User: The target is proteasome assembly chaperone 3 from a Candidatus Lokiarchaeota archaeon.

Target sequence: MKAIIERSKQLDKIKIHISIFTLHKSYLVLISDQETMGIGNVTLGIPPSIEGMKVSAATHQLFGVQQKILSNIIVEKISSFFNAPVLLLLFLKSISDDQEISKPLILFLNEILIDIPKNGNI

Starting nanobody binder, numbered sequentially along its chain: QVQLVETGGGLVQPGGSLKLSCAASGSVRSITEMGWYRQAPGKQRELVATMMGMDGYASEDSVKGRFTISRDNAKNTVYLQMNSLKPEDTAVYYCNAWTGKPDGDWYWGQGTQVTVSS

The two are predicted to dock like this:
Amino acid sequence: MKAIIERSKQLDKIKIHISIFTLHKSYLVLISDQETMGIGNVTLGIPPSIEGMKVSAATHQLFGVQQKILSNIIVEKISSFFNAPVLLLLFLKSISDDQEISKPLILFLNEILIDIPKNGNI
Amino acid sequence: QVQLVETGGGLVQPGGSLKLSCAASGSVRSITEMGWYRQAPGKQRELVATMMGMDGYASEDSVKGRFTISRDNAKNTVYLQMNSLKPEDTAVYYCNAWTGKPDGDWYWGQGTQVTVSS
Repeated sequence: MKAIIERSKQLDKIKIHISIFTLHKSYLVLISDQETMGIGNVTLGIPPSIEGMKVSAATHQLFGVQQKILSNIIVEKISSFFNAPVLLLLFLKSISDDQEISKPLILFLNEILIDIPKNGNI
Repeated sequence: QVQLVETGGGLVQPGGSLKLSCAASGSVRSITEMGWYRQAPGKQRELVATMMGMDGYASEDSVKGRFTISRDNAKNTVYLQMNSLKPEDTAVYYCNAWTGKPDGDWYWGQGTQVTVSS
């Protein structure tokens, strides 16, 4: 399992950690507002095609009831970006129900993805 | 394939205003986010403002209250209204777009120069 991204950013009153690992033709994404990583919400993103075959793009909540909408948005974006299955663990313990964290978190994710070469070339 | 063309840059005095436009063409139905970044000489590229789908927009704190992003869906165009311009706002302004389908990717315009000098 290879880490390709390990980034942290202070977003308002909480610090967000994002790690992206390569798996075989797929990715594991860990997001936490804690210094340690837990399971949290587990969501699988399936891109619109896998290995050239068209499939139905989908998100599947596998575990957890908190942050369903945010998890779906994140995993759908990452799976579309890599055109590969993505397993997301979203472990958020300090988040209030304030919507401000969702937008800053998506912007942080965009910052990360914009700098990743899509095919491994510059 | 998406193409982005920026217009509206130029020279302006401090305290002035400019309105940047970014017109999208090609596979525009795939675009779910459009926004503005800027890069000043010797500095890293930074986010200015972005329009994220139908749910609204976000802007960087350094320009909050002075810059406003808006969208004309009929023309597939986003605008950046820039007020109370300062010399620190001098940069090349780039439009970008995120397409969610069929493959997620970022597309960039060529940029438009904004210069704020006394």

Every structure and outcome here is a computed prediction, not a laboratory measurement.

Does a binder with Glu33Phe, Asp105Gly and Trp106Leu bind more tightly than the starting design?

Reply: No, predicted binding is far weaker. Originally, Glu33 in CDR1 forms a salt bridge with target Lys77 and a hydrogen bond to Asn110. In CDR3, Asp105 grazes target Lys118, and Trp106 rests against target Asn110 and Ile114. The variant has no reliably modelled complex, and the mutations' effects cannot be separated. The starting sequence remains the working design.

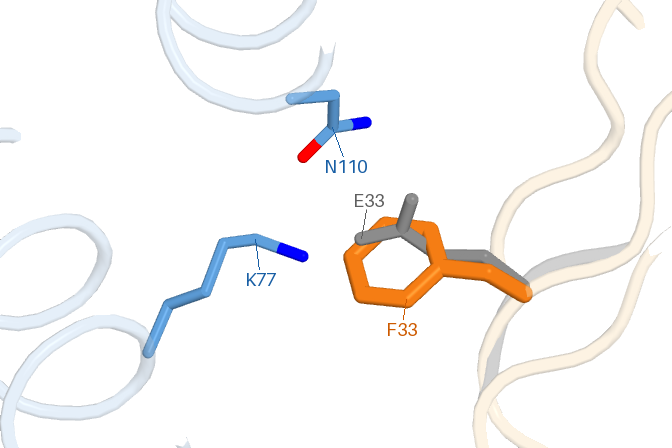
Glu33Phe is overlaid on the starting complex near target Lys77 and Asn110, with the old side chain gray, the new one orange and target residues blue. Throughout, dashed lines are the polar contacts of just the one model drawn; the text counts only contacts that most of the models share.

User: Does Trp106Phe alone loosen the binder's hold?

Reply: No, the predicted hold becomes firmer. The smaller ring keeps target Ile114 and trades Asn110 for Phe81, while binder Asp105 gains a salt bridge with target Lys118. Phenylalanine may fit this hydrophobic patch more comfortably. This becomes the working design.

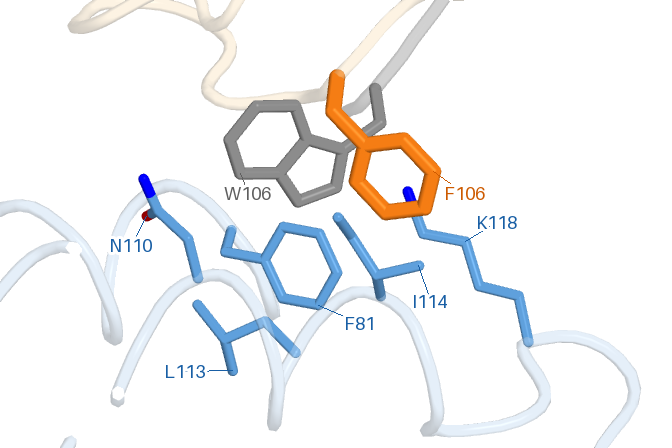
Trp106Phe is shown with target Phe81, Asn110, Leu113, Ile114 and Lys118.

User: Suppose Trp98Pro is introduced. What happens?

Reply: Binding is expected to weaken greatly. Trp98 in CDR3 lies against target Lys77, Phe81, Asn110, Leu113 and Ile114. Proline only brushes Ser80 and Phe81, and the binder docks differently. Losing the aromatic ring and constraining the backbone could both contribute. Trp98 stays.

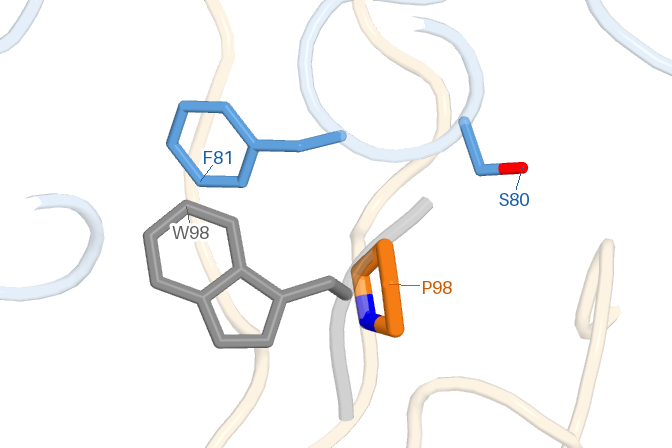
Trp98Pro is shown near target Ser80 and Phe81, with the previous binder overlaid on the variant.

User: Does the Glu33Tyr variant bind more tightly than the working design?

Reply: No, it is predicted to bind far more weakly, and no dependable arrangement emerges. Glu33 pairs with target Lys77 and hydrogen-bonds to Asn110. Tyrosine is bulkier and uncharged, so it probably cannot fill that role between the target's helices. Glu33 stays.

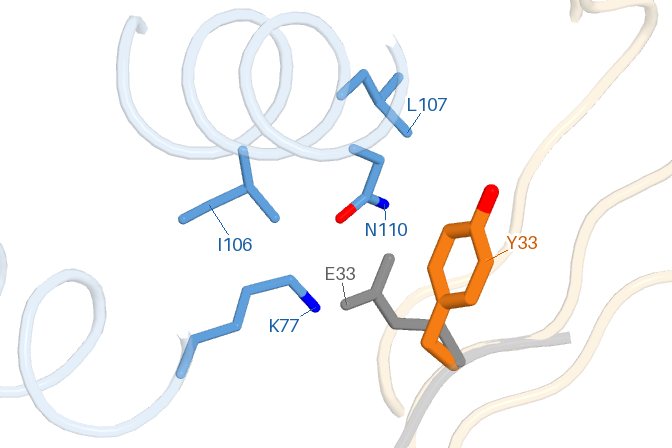
Glu33Tyr is overlaid on the earlier complex near target Lys77, Ile106, Leu107 and Asn110.

User: Do Asp55Thr, Lys101Asp and Gly104Phe together reduce the hold?

Reply: Yes, the predicted hold drops sharply. Beforehand, Asp55 in CDR2 skims target Lys103, while in CDR3 Lys101 forms a salt bridge with target Glu76 and Gly104 lies lightly by target Ser80 and Phe81. Afterwards, the binder's placement is uncertain. Charge reversal beside Glu76 or crowding from the new ring might be responsible, but neither is isolated. None is kept.

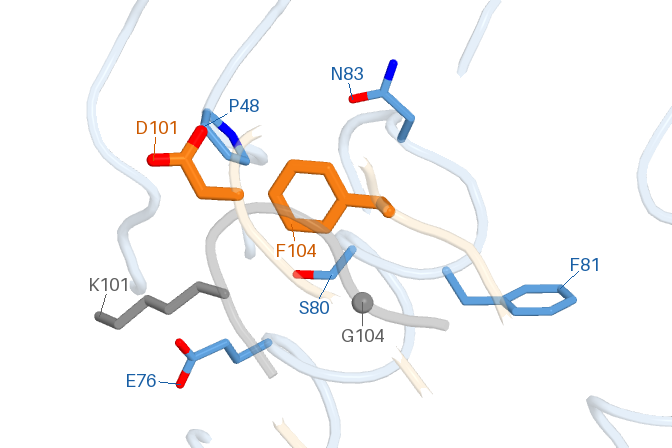
Gly104Phe and Lys101Asp are shown with target Pro48, Glu76, Ser80, Phe81 and Asn83.

User: What would Thr50Trp do to binding?

Reply: It is predicted to weaken it severely. Thr50 in CDR2 sits against target Leu107, and with tryptophan no convincing complex forms. Although a leucine welcomes hydrophobic neighbors, there is probably too little room for so large a ring. Thr50 stays.

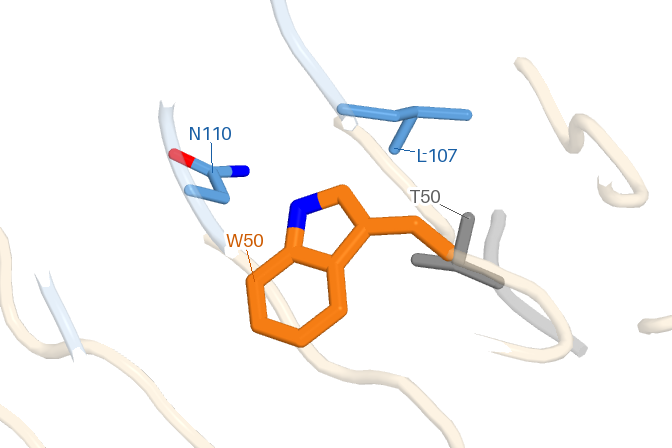
Thr50Trp is shown with target Leu107 and Asn110.

User: Is binding tighter with Asp105Gly by itself?

Reply: No, computed binding is much weaker, with no trustworthy docking. Glycine removes the salt bridge to target Lys118, but it also frees the backbone, so a floppier CDR3 may be the real cost. The mutation is dropped.

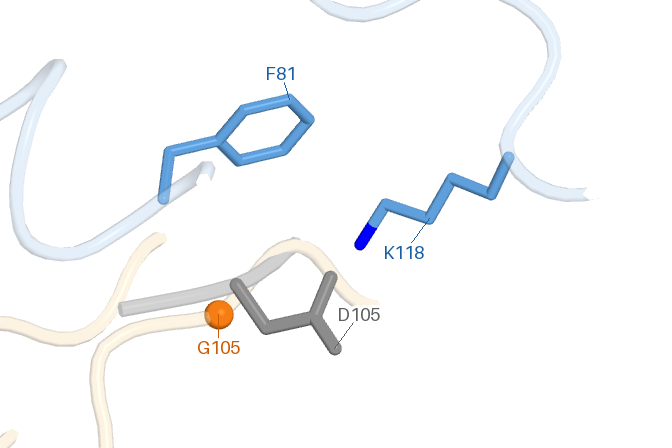
Asp105Gly is overlaid on the earlier complex near target Phe81 and Lys118.

User: Does Trp98Phe weaken the hold?

Reply: No, the predicted hold is about the same. Phenylalanine retains target Lys77 but gives up Phe81, Asn110, Leu113 and Ile114. Meanwhile, binder Arg45 gains a salt bridge with target Asp115, and the backbone of binder Gly100 hydrogen-bonds to target Ser80, perhaps compensating. A smaller aromatic ring seems tolerable, but the working design keeps Trp98.

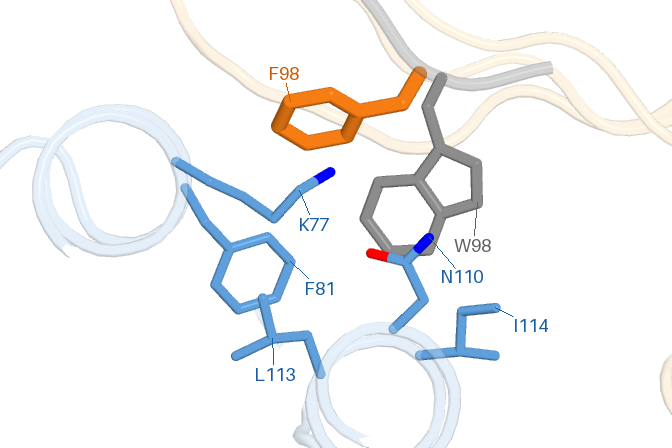
Trp98Phe is shown with target Lys77, Phe81, Asn110, Leu113 and Ile114.

User: Suppose the binder carries Gly56Pro. How does it fare?

Reply: Predicted binding falls steeply, and the complex cannot be placed with confidence. Gly56 in CDR2 has no lasting contact with the target, so contacts don't explain this. The loop may need a backbone shape that glycine allows and proline forbids. Gly56 stays.

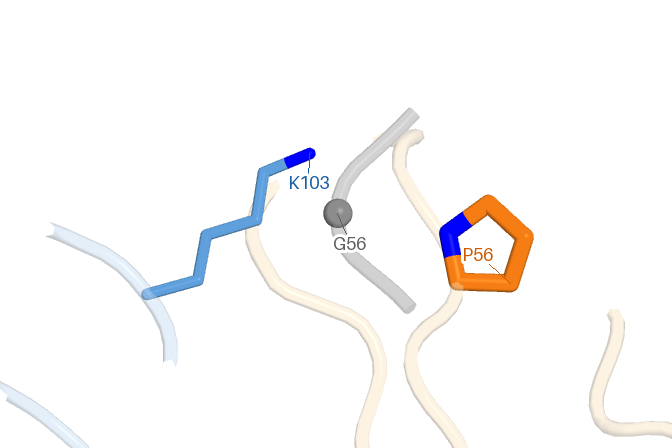
Gly56Pro is overlaid on the earlier complex near target Lys103.

User: Does a variant with Tyr57Ala and Asp103Arg bind more tightly?

Reply: Yes, it is predicted to. Neither original residue touches the target consistently. Now Ala57 in CDR2 grazes target Lys103, and Arg103 in CDR3 lies against Asn83 in a target loop. Binder Glu60 also comes near target Glu111, a potentially repulsive pairing. Arginine's reach may extend the interface, though either mutation could account for the gain. Both join the working design.

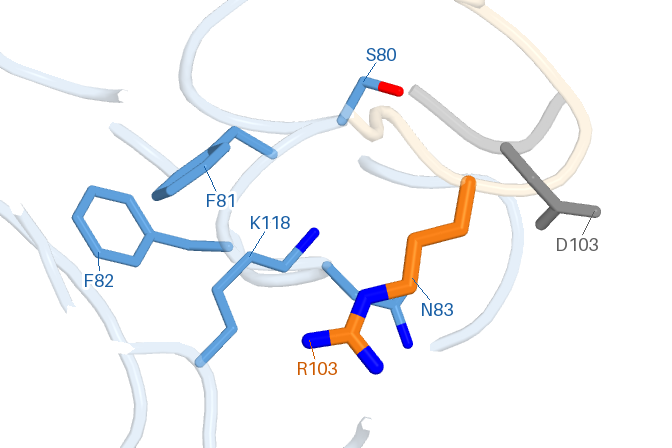
Asp103Arg is shown with target Ser80, Phe81, Phe82, Asn83 and Lys118.

User: Do Ala57Val and Gly104Leu reduce the hold?

Reply: Yes, the modelled hold is reduced. Val57 grazes target Lys103 just as alanine does. Leu104 keeps glycine's hydrogen bonds to target Ser80 and adds packing against Lys77, Ser80 and Phe81, but loses the backbone bond to Lys118. Binder Trp98 moves from target Lys77 toward Asn110, Leu113 and Ile114, while binder Phe106 loses Asn110 and Leu113. Leucine may be displacing its neighbors, although valine's part is unresolved. Neither is kept.

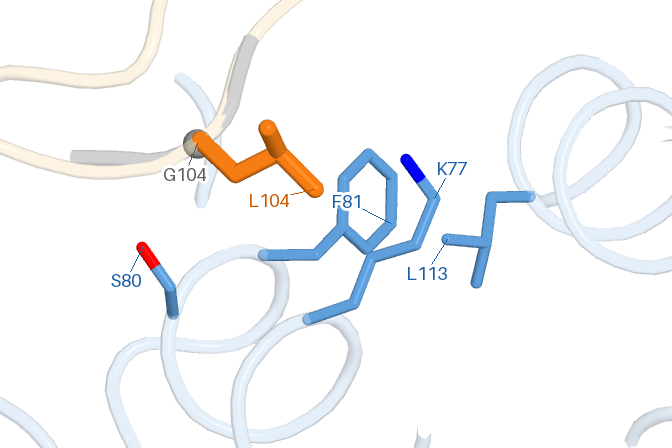
Gly104Leu is shown with target Lys77, Ser80, Phe81 and Leu113.

User: What happens with Glu33Asp?

Reply: Binding is expected to weaken. Aspartate keeps the charge but only just reaches target Lys77, and both the salt bridge and the hydrogen bond to Asn110 disappear. Being one carbon shorter seems to matter, so the site apparently needs reach as well as charge. Glu33 stays.

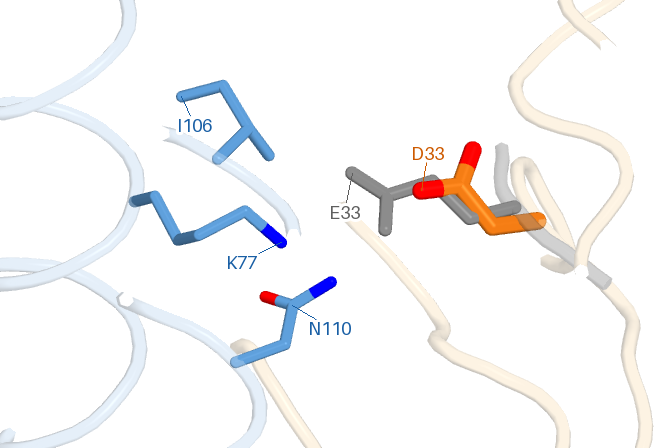
Glu33Asp is shown with target Lys77, Ile106 and Asn110.

User: Do Val28Thr, Met52Leu and Asp105Arg give tighter binding?

Reply: Yes, predicted binding is tighter. Position 28 in CDR1 has no stable target contact either way. Leu52 in CDR2 covers target Lys103, Ile106 and Leu107, as methionine does. Arg105 has no regular partner, and target Lys118 loses both its salt bridge and its bond to the backbone of binder Gly104.

The contacts don't explain the gain, and no single mutation can be credited. The Lys118 salt bridge appears dispensable, which suggests that Asp105Gly suffers more from flexibility. All three enter the working design.

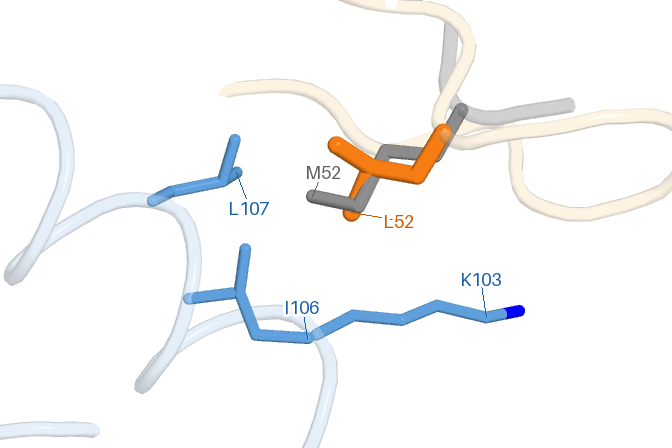
Met52Leu is shown with target Lys103, Ile106 and Leu107.

User: Does combining Asp55Tyr, Arg103Pro and Phe106Leu loosen the hold?

Reply: Yes, the predicted hold is looser. Where aspartate skims target Lys103, Tyr55 lies against Ile73, Gln99, Ser102, Lys103 and Ile106, with a backbone hydrogen bond to Lys103. However, Pro103 loses target Asn83, and Leu106 keeps Ile114 but loses Phe81, Asn110 and Leu113.

The binder shifts. Its Met54 reaches target Ile69 and Ile73, and its Ala57 backbone bonds to target Lys103. Yet Thr50 leaves target Leu107, Leu52 leaves target Ile106, and Glu60 loses a salt bridge with target Lys9. The new contacts seem not to repay those lost, and the combination is dropped.

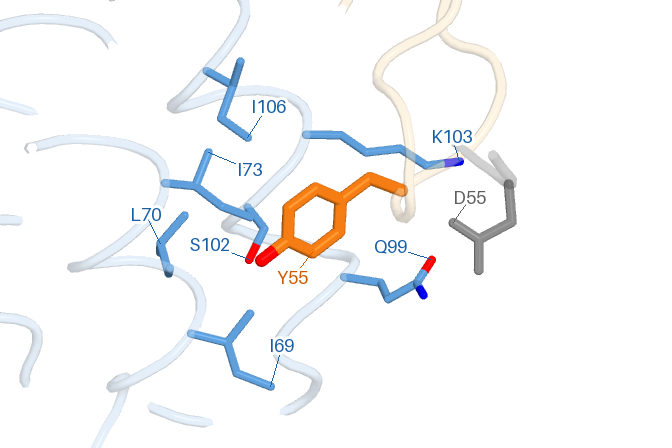
Asp55Tyr is shown near target Ile69, Leu70, Ile73, Gln99, Ser102, Lys103 and Ile106, with the previous binder overlaid on the variant.

User: Suppose Gly104Thr and Arg105Tyr are introduced. What follows?

Reply: Predicted binding becomes far weaker. Thr104 preserves the backbone bond with target Ser80 and adds packing on Ser80 and Phe81. Tyr105, like arginine, finds no steady partner. Binder Trp98 gains target Asn110, Leu113 and Ile114, but Leu52 loses target Ile106, Ala58 loses target Leu107, and Glu60 loses target Lys9. A side chain at 104 may disturb the wider fit, though tyrosine could contribute. Neither is kept.

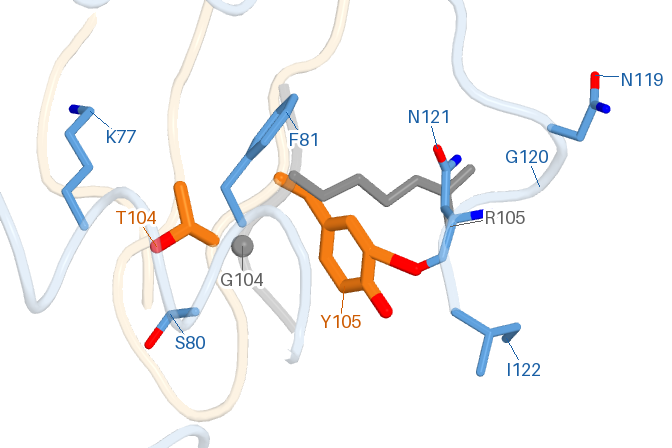
Gly104Thr and Arg105Tyr are shown with target Lys77, Ser80, Phe81, Asn119, Gly120, Asn121 and Ile122.

User: Does the Phe106Met variant bind more tightly?

Reply: No, it is predicted to bind far more weakly, without a reliable bound arrangement. Phe106 nestles among target Phe81, Asn110, Leu113 and Ile114. Methionine is also hydrophobic, but its flexible chain probably cannot replace a flat, rigid ring there. Phe106 stays.

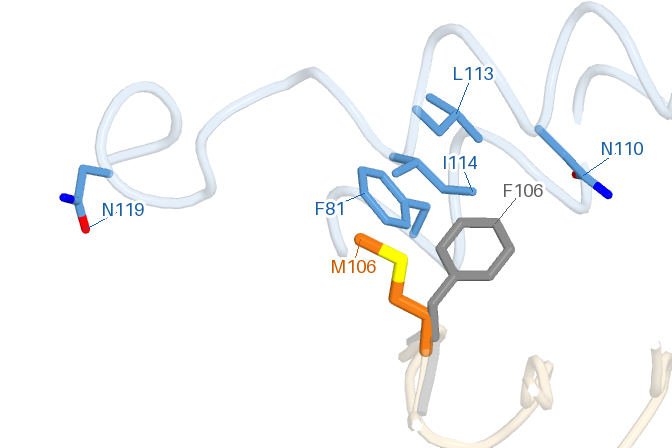
Phe106Met is shown with target Phe81, Asn110, Leu113, Ile114 and Asn119.

User: Which design comes out best overall?

Reply: The one carrying Val28Thr, Met52Leu, Tyr57Ala, Asp103Arg, Asp105Arg and Trp106Phe. It is predicted to bind far better than the start, with a confidently modelled interface.

Final sequence: QVQLVETGGGLVQPGGSLKLSCAASGSTRSITEMGWYRQAPGKQRELVATMLGMDGAASEDSVKGRFTISRDNAKNTVYLQMNSLKPEDTAVYYCNAWTGKPRGRFYWGQGTQVTVSS

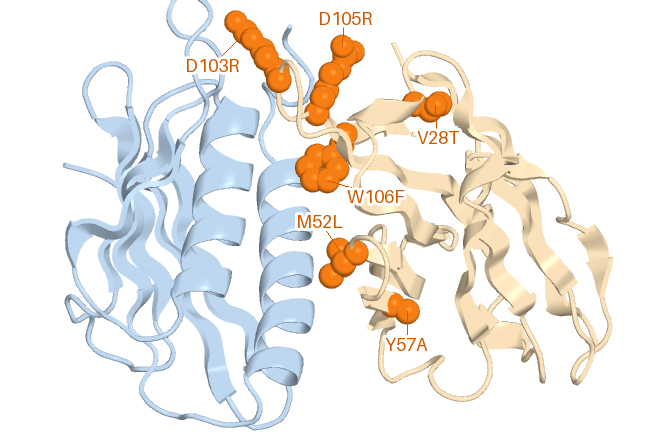
The whole final complex shows the target in pale blue and the binder in pale orange, with side chains that differ from the start as orange spheres.

User: What does this target want from a binder?

Reply: The predictions favor glutamate at binder position 33, long enough to reach target Lys77 and Asn110. They also favor aromatic rings around target Phe81: phenylalanine at 106, reaching Leu113 and Ile114, and tryptophan or phenylalanine at 98, beside Lys77.

Along the target helix, binder Leu47, Thr50, Leu52 and Ala58 cover Leu107 with small or medium side chains, while framework Tyr37 and Trp108 cover Ile114. At the edges, binder Glu60 pairs with target Lys9, Arg103 meets target Asn83, and the Gly104 backbone bonds with target Ser80.

The predictions disfavor shorter or aromatic residues at 33, tryptophan at 50, proline at 56 or 98, glycine at 105 and methionine at 106. Leucine at 106 and side chains at 104 also look unfavorable, though they appear only in combinations. Added contacts tend not to help when established ones are displaced.